Biochemist: The target is a type II toxin-antitoxin system VapC family toxin from Chloroflexota.

Target sequence: MNYLLDTCVINELISTHPNPDVIGFVDSLEQEEIYLSVITVGEITKGIHLLPNSERKRQLETWLRDAFLARFDGHILPLDTKVFMRWGELSANLERLGLPPASAMDSLIAATALTHQMVLVTMHEDDFRNTQLEIVNPW

Starting minibinder: KRLRPLYVFLRFFNLADDVAEAYEESAGGGGDGDDETPEELEDLEDILYDTMDALQAVFATSDDEEELEEIAEAMMEELEDHIEEYEELEHQ

Here is the predicted structure of the unmutated complex.
Amino acid sequence: MNYLLDTCVINELISTHPNPDVIGFVDSLEQEEIYLSVITVGEITKGIHLLPNSERKRQLETWLRDAFLARFDGHILPLDTKVFMRWGELSANLERLGLPPASAMDSLIAATALTHQMVLVTMHEDDFRNTQLEIVNPW
Amino acid sequence: KRLRPLYVFLRFFNLADDVAEAYEESAGGGGDGDDETPEELEDLEDILYDTMDALQAVFATSDDEEELEEIAEAMMEELEDHIEEYEELEHQ
Repeated sequence: MNYLLDTCVINELISTHPNPDVIGFVDSLEQEEIYLSVITVGEITKGIHLLPNSERKRQLETWLRDAFLARFDGHILPLDTKVFMRWGELSANLERLGLPPASAMDSLIAATALTHQMVLVTMHEDDFRNTQLEIVNPW
Repeated sequence: KRLRPLYVFLRFFNLADDVAEAYEESAGGGGDGDDETPEELEDLEDILYDTMDALQAVFATSDDEEELEEIAEAMMEELEDHIEEYEELEHQ
């Protein structure tokens, strides 16, 4: 089974006191089963760029490029035409049913998971309940 | 391959960032003559940075995935001790 990790999963893994159930779930997966969206990479990159310039910031940039992204090669999913077409379908369906729209980032992550037939791993299952996604909440 | 070797580096970075901020706050305040908190925070910060440098060097030179996973597990255990130390220093 292939899993798309929402950004909140990464944030939990790197927090001071991470939920042991989240740690246990993620550590049980082979990295070949784990995928990220370019949205998550962008959010990580934004967080790094908010840091003051320093040698440690440059070390973190090097780690992101040379260790993190290298090991995810082929497992970082783009926002391509297929994903945007799925996003359009999802958005139209929610609107037609009179349901509240997801945020732009949430709806794009949902469209990515639907396009690639992946299970979305997130703590925010309520934000996705109208999307027909398969969801795991390891919290 | 597991994800742990990748995220343990980030956990060390985040703790080092918290410790560095606490150091600046403690160094800027007036302490009593027995307050060793700034020196202890500085020592902890140095340990965290040295550990990050070591992991990055192992990652650059090792192609043995089991070795990386064993090192990451050991570092996760060290990190728990460092978190306890940091939190004790914050409550002084």

Structural biologist: All structures and binding effects here come from computation, not measurement.

Biochemist: The first round changes the binder's Phe13 to Met and Phe59 to Gln. What happens?

Structural biologist: The pair is predicted to be strongly deleterious, leaving no reliable pose. In the starting design, Phe13 in helix 1 rests on the target's Leu51, Arg56 and Leu60, and Phe59 in helix 2 on its Trp63, Ala67 and Arg71. Flexible methionine and polar glutamine may cover these surfaces poorly.

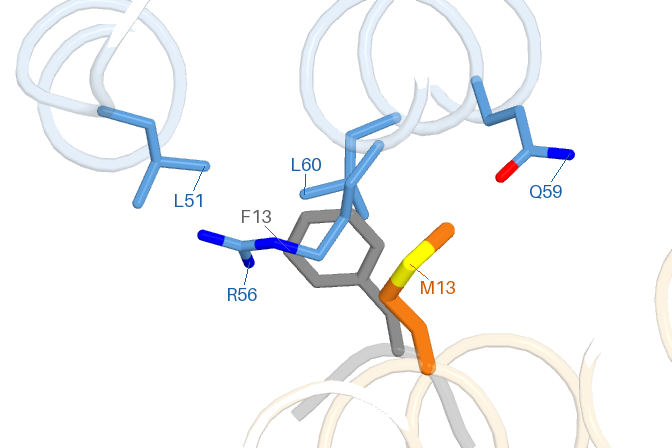
Phe13 to Met near Leu51, Arg56 and Leu60, with the old side chain gray, the new orange and target residues blue. Here and below, any dashes link polar atoms that lie close in one sampled model; the text counts only contacts that most of the models share.

Biochemist: What about Glu21 to Arg with Tyr49 to Leu?

Structural biologist: This comes out ahead in the prediction and becomes the baseline. Position 21 makes no lasting target contact either way. Leu49, in helix 2, keeps tyrosine's contact with the target's Arg56, adding its Glu55 and a backbone hydrogen bond to its Gln59. The binder's Asp17 replaces its Asp53 as Arg56's salt-bridge partner. A smaller residue may let the helices settle, though neither substitution is isolated.

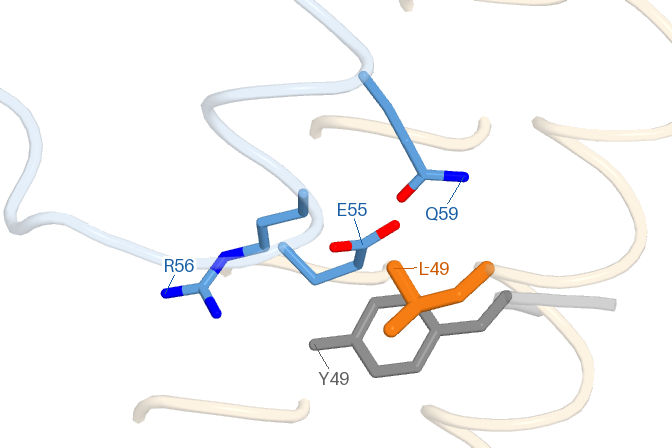
Tyr49 to Leu beside target Glu55, Arg56 and Gln59.

Biochemist: Next come Leu3 to Ile, Leu10 to Gly, Gln56 to Leu and Phe59 to Leu.

Structural biologist: Together they are predicted to bind better, and all four carry forward. Ile3 keeps the target's Phe72, gives up its Val26 and Ile34, and gains a backbone hydrogen bond to its Gln31. Gly10 only grazes target Ile14. Leu56 adds target Gln59 to its contacts with Thr62 and Trp63, while Leu59 trades Trp63 and Arg71 for Ala67. Leucine may suit the tryptophan's nonpolar face better than glutamine, but the credit is shared.

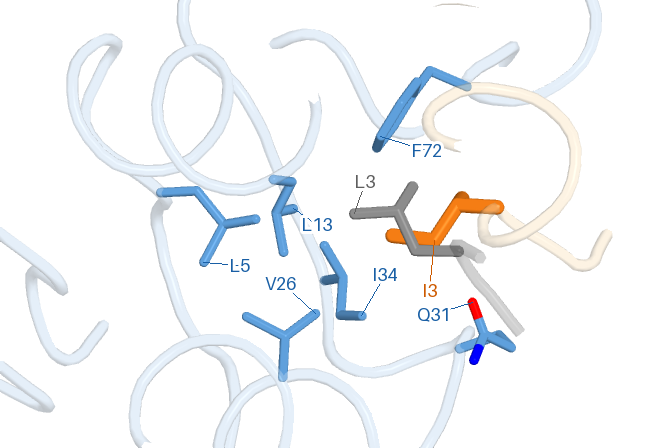
Leu3 to Ile among target Val26, Gln31, Ile34 and Phe72.

Biochemist: And Arg2 to Leu with Asp18 to Pro?

Structural biologist: That is predicted to destabilize the complex greatly. Leu2, in the opening loop, touches the target's Gln31, Arg71 and Phe72 but loses the backbone hydrogen bond to Arg71. The pose shifts, and binder Leu6 loses its hydrogen bond to target Trp63. Asp18 hardly touches the target, but proline there could distort helix 1.

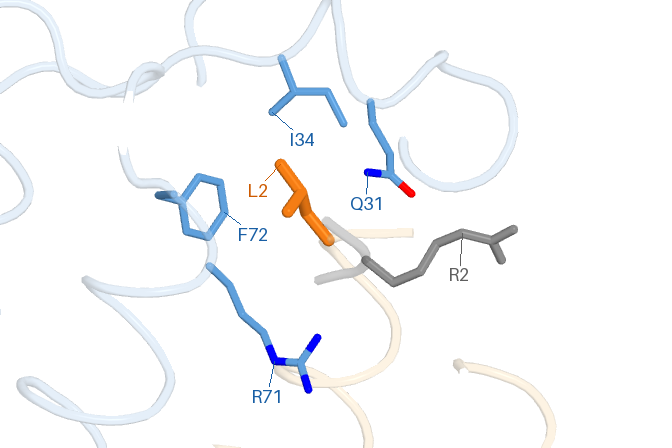
Arg2 to Leu near target Gln31, Arg71 and Phe72.

Biochemist: How do Leu6 to Val and Tyr7 to Phe fare?

Structural biologist: They are far inferior by the score. Both sit in helix 1. Val6 loses leucine's contacts with the target's Ala67 and Phe72, perhaps because it is shorter. Phe7 gives up target Ile23 and a hydrogen bond to Asp27, keeps Leu13, and reaches Ile10, Ile14 and Phe72. This round cannot separate their effects.

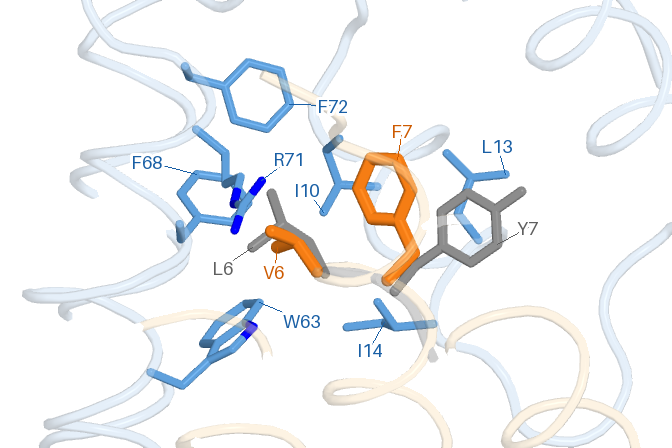
Leu6 to Val and Tyr7 to Phe near target Ile10, Trp63 and Phe72.

Biochemist: Suppose Phe9 goes to Glu and Asp53 to His.

Structural biologist: Predicted binding is much worse, with no dependable pose. Phe9, in helix 1, lies against the target's Gln59, Leu60 and Trp63, where burying a charge would probably be costly. Histidine also removes the carboxylate that pairs with target Arg58.

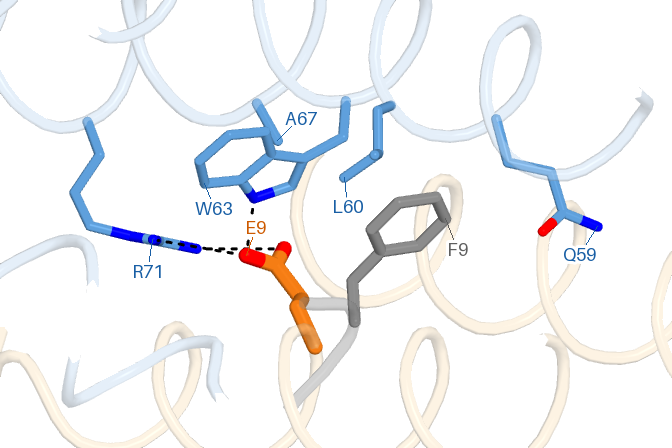
Phe9 to Glu beside target Gln59, Leu60 and Trp63.

Biochemist: Then Tyr7 to Glu with Phe9 to Leu?

Structural biologist: The variant falls far behind in the prediction, and its placement is uncertain. Glutamate would bring a charge near the target's nonpolar Leu13 and Ile23 and its acidic Asp27. Leucine offers target Trp63 less surface than phenylalanine does.

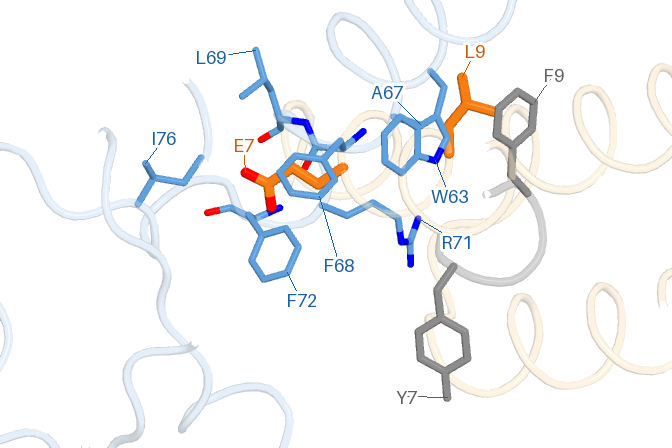
Tyr7 to Glu and Phe9 to Leu, overlaid on the baseline pose near target Trp63, Phe68 and Phe72.

Biochemist: What of Met52 to Leu and Asp53 to Arg, in helix 2?

Structural biologist: They are predicted to bind worse. Arg53 turns an unfavorable like-charge approach to the target's Glu55 into a salt bridge, but loses the bonds to its Arg58 and Gln59. Leu52 scarcely reaches Gln59, and binder Leu49 loses its hydrogen bond there too. The new bridge apparently cannot repay these losses.

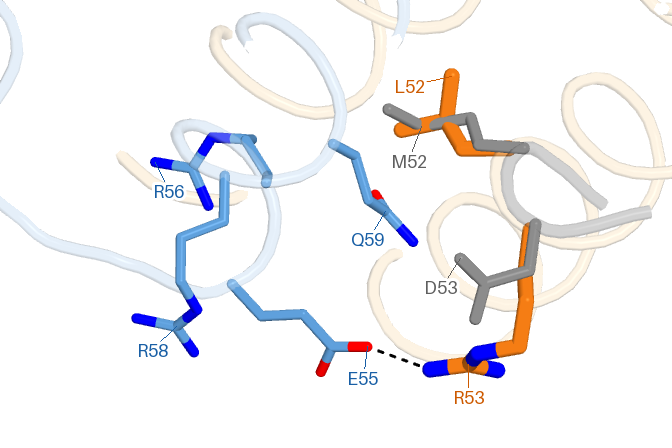
Asp53 to Arg and Met52 to Leu near target Glu55, Arg58 and Gln59.

Biochemist: Now take Leu6 to Thr, Tyr7 to Met, Leu49 to Ile and Leu56 to Trp.

Structural biologist: The set is predicted to be severely deleterious, and no clear pose emerges. Small, polar threonine may underfill Leu6's site among the target's Trp63, Ala67, Phe68, Arg71 and Phe72. Position 7 also loses its ring, and both helix 2 contacts change shape, so blame is unclear.

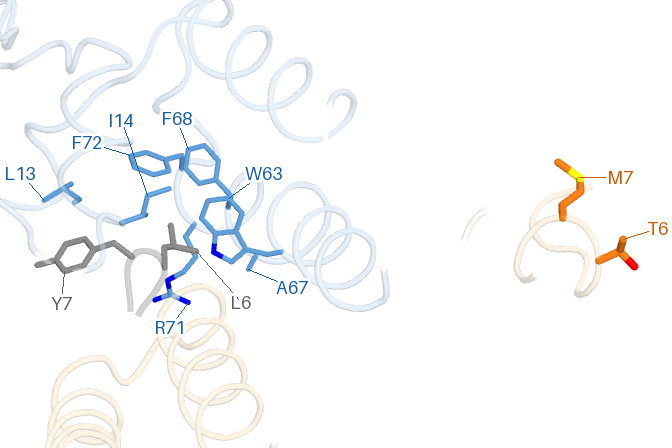
Leu6 to Thr and Tyr7 to Met, overlaid on the baseline pose near target Leu13, Trp63 and Phe72.

Biochemist: And Leu6 to Arg with Ala16 to Glu?

Structural biologist: They are far inferior by the score, without a credible pose. Ala16 only brushes the target's Arg56, so the likelier cause is a long, charged side chain in Leu6's largely aromatic pocket.

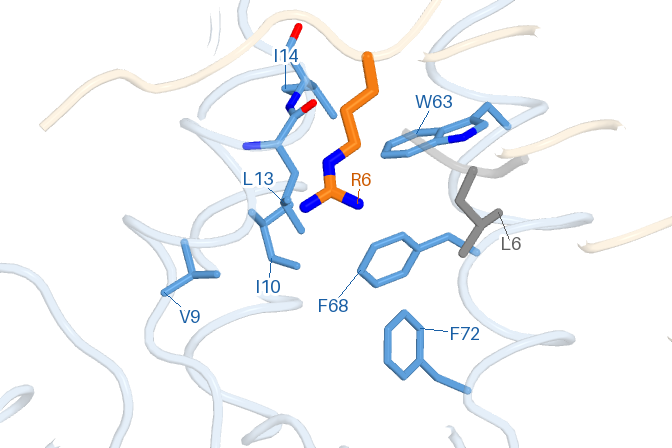
Leu6 to Arg, overlaid on the baseline pose near target Trp63, Phe68 and Phe72.

Biochemist: How about Lys1 to Met, Leu6 to Gln, Asp17 to Tyr and Ile83 to Leu?

Structural biologist: Heavy destabilization is predicted, and the pose is unresolved. Glutamine makes position 6 polar, and tyrosine cannot keep Asp17's salt bridge to target Arg56. Lys1's contact with target Arg71, and that of helix 3's Ile83 with target Thr16, could also suffer.

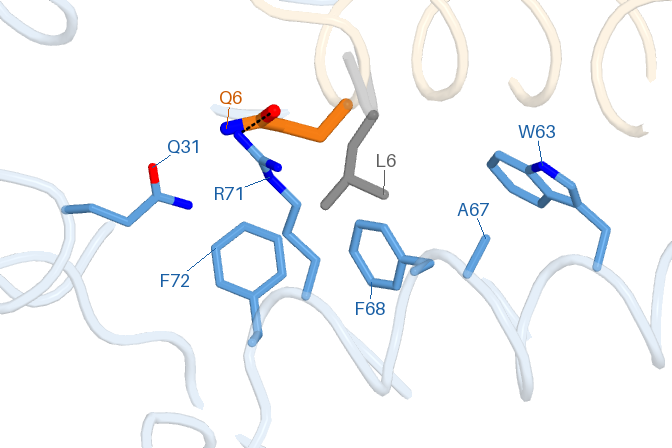
Leu6 to Gln among target Trp63, Phe68 and Phe72.

Biochemist: Consider Leu6 to Ile, Tyr7 to Phe, Asn14 to Ser and Leu68 to Phe.

Structural biologist: This is predicted to bind much worse, with no trustworthy pose. Isoleucine stays nonpolar but branches earlier, so shape may matter at position 6. Serine may fall short of Asn14's hydrogen bond to the target's Ile14 backbone. Leu68 is peripheral, and Phe7's share cannot be judged.

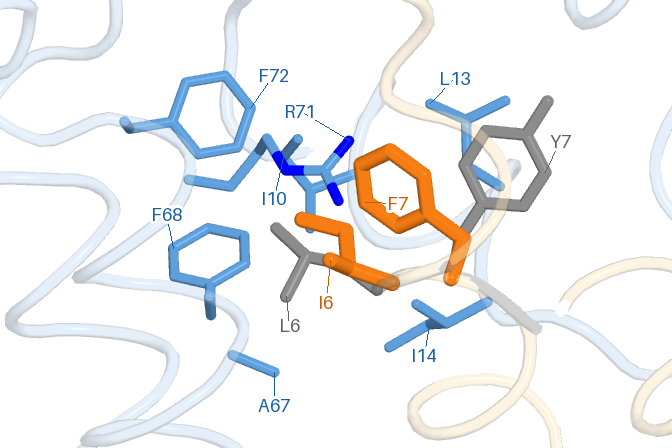
Leu6 to Ile and Tyr7 to Phe near target Ile14, Phe68 and Phe72.

Biochemist: What do Asp17 to Tyr and Asp18 to His do?

Structural biologist: They land far behind in the prediction, with no settled placement. Asp18 only skims the target's Thr16, so losing Asp17's charge pairing with target Arg56 is the more plausible cause.

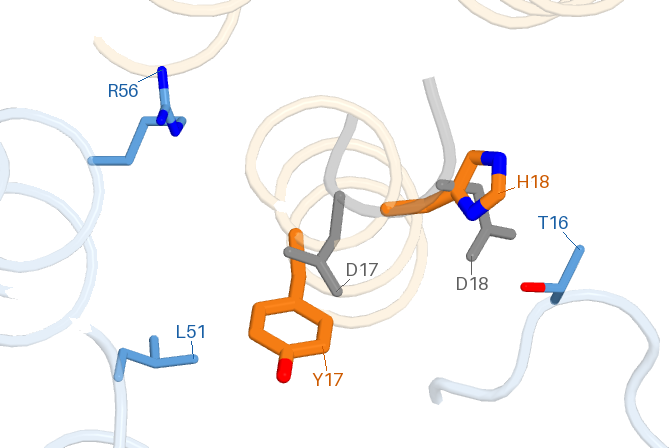
Asp17 to Tyr and Asp18 to His near target Thr16, Leu51 and Arg56.

Biochemist: And Phe9 to Trp with Glu87 to Asp?

Structural biologist: A strongly deleterious effect is predicted, and the pose is indeterminate. Tryptophan may be too bulky beside the target's Leu60 and Trp63, while the shorter aspartate in helix 3 may miss the hydrogen bond to its His17.

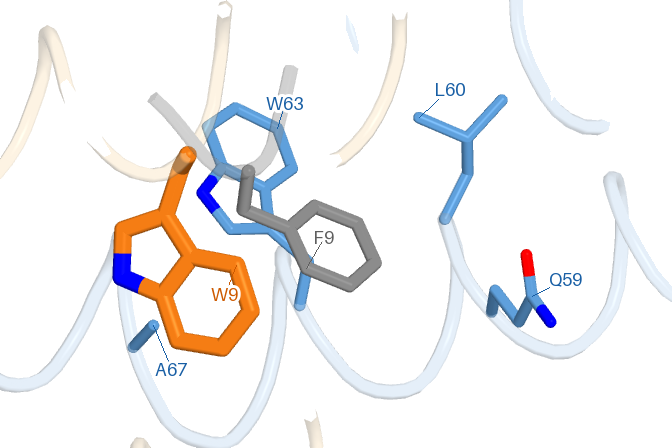
Phe9 to Trp against target Gln59, Leu60 and Trp63.

Biochemist: Next, Asn14 to Ala and Glu65 to Asn?

Structural biologist: These are predicted to destabilize the complex sharply, leaving no convincing pose. Alanine's side chain cannot hydrogen-bond to the target's Ile14 backbone, and neutral asparagine forfeits helix 3's salt bridge to its Arg71. Either loss could matter.

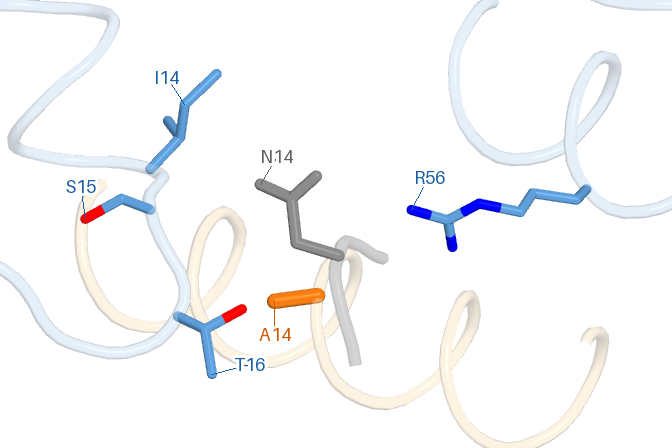
Asn14 to Ala near target Ile14, Ser15 and Thr16.

Biochemist: What about Lys1 to Ser with Tyr7 to Phe?

Structural biologist: That pair is superior by the score and becomes the baseline. Ser1 leaves the target's Arg71 and just grazes its Gln31. Phe7 again trades the hydrogen bond to target Asp27 for a nonpolar site formed by Ile10, Leu13, Ile14 and Phe72, which plausibly suits a ring without a hydroxyl. Phe7's earlier setbacks therefore probably reflect its companions, both times including a Leu6 substitution. Binder Glu65's salt bridge disappears too, so it seems dispensable.

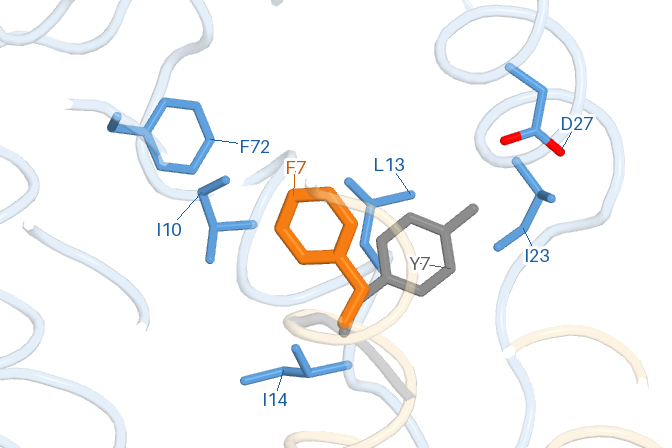
Tyr7 to Phe among target Ile10, Leu13, Ile14 and Phe72.

Biochemist: And Leu6 to Met, Phe7 to Leu, Phe9 to Leu and Asp17 to Glu?

Structural biologist: Despite the conservative chemistry, they are predicted to bind far worse, with no reliable pose. Helix 1 loses two rings, position 6 changes shape, and the acid facing target Arg56 lengthens. Small mismatches may add up.

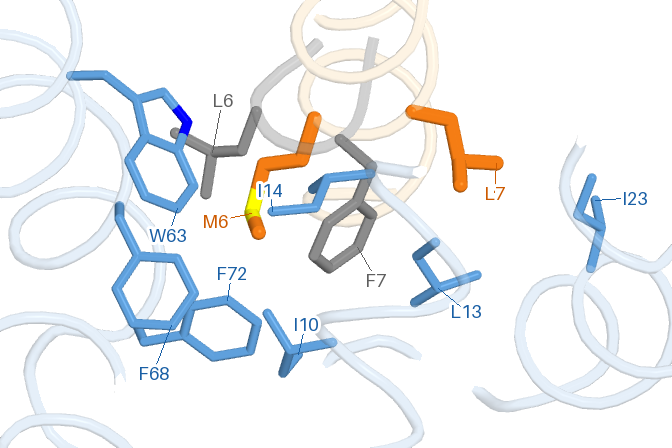
Leu6 to Met and Phe7 to Leu near target Ile14, Trp63 and Phe72.

Biochemist: Which design is best overall?

Structural biologist: The one combining rounds two, three and sixteen, which has a confidently modelled interface and is predicted to bind far better than the start: SRIRPLFVFGRFFNLADDVARAYEESAGGGGDGDDETPEELEDLEDILLDTMDALLAVLATSDDEEELEEIAEAMMEELEDHIEEYEELEHQ

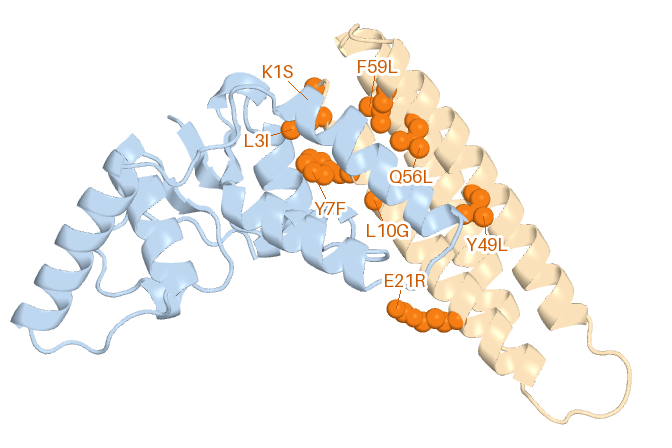
The final complex, with the target pale blue, the binder pale orange and side chains differing from the start as orange spheres.

Biochemist: So what does this target want?

Structural biologist: The predictions favor a closely fitted nonpolar face on helix 1: Leu6 against the target's Ala67, Phe68 and Phe72, Phe7 against its Ile10, Leu13 and Ile14, Phe9 against its Trp63, and Phe13 against its Leu51 and Leu60. Leucines at 49, 56 and 59 extend that face along helix 2.

Around it, they favor binder Arg4 pairing with target Asp27, Asp17 with target Arg56, Asp53 hydrogen-bonding to target Gln59, and Arg11 and Asn14 bonding to the target's backbone. They argue against charge or reshaping at positions 6 and 9, losing the rings at 7 and 13, and proline in helix 1. Since substitutions always come in groups, each preference remains an inference.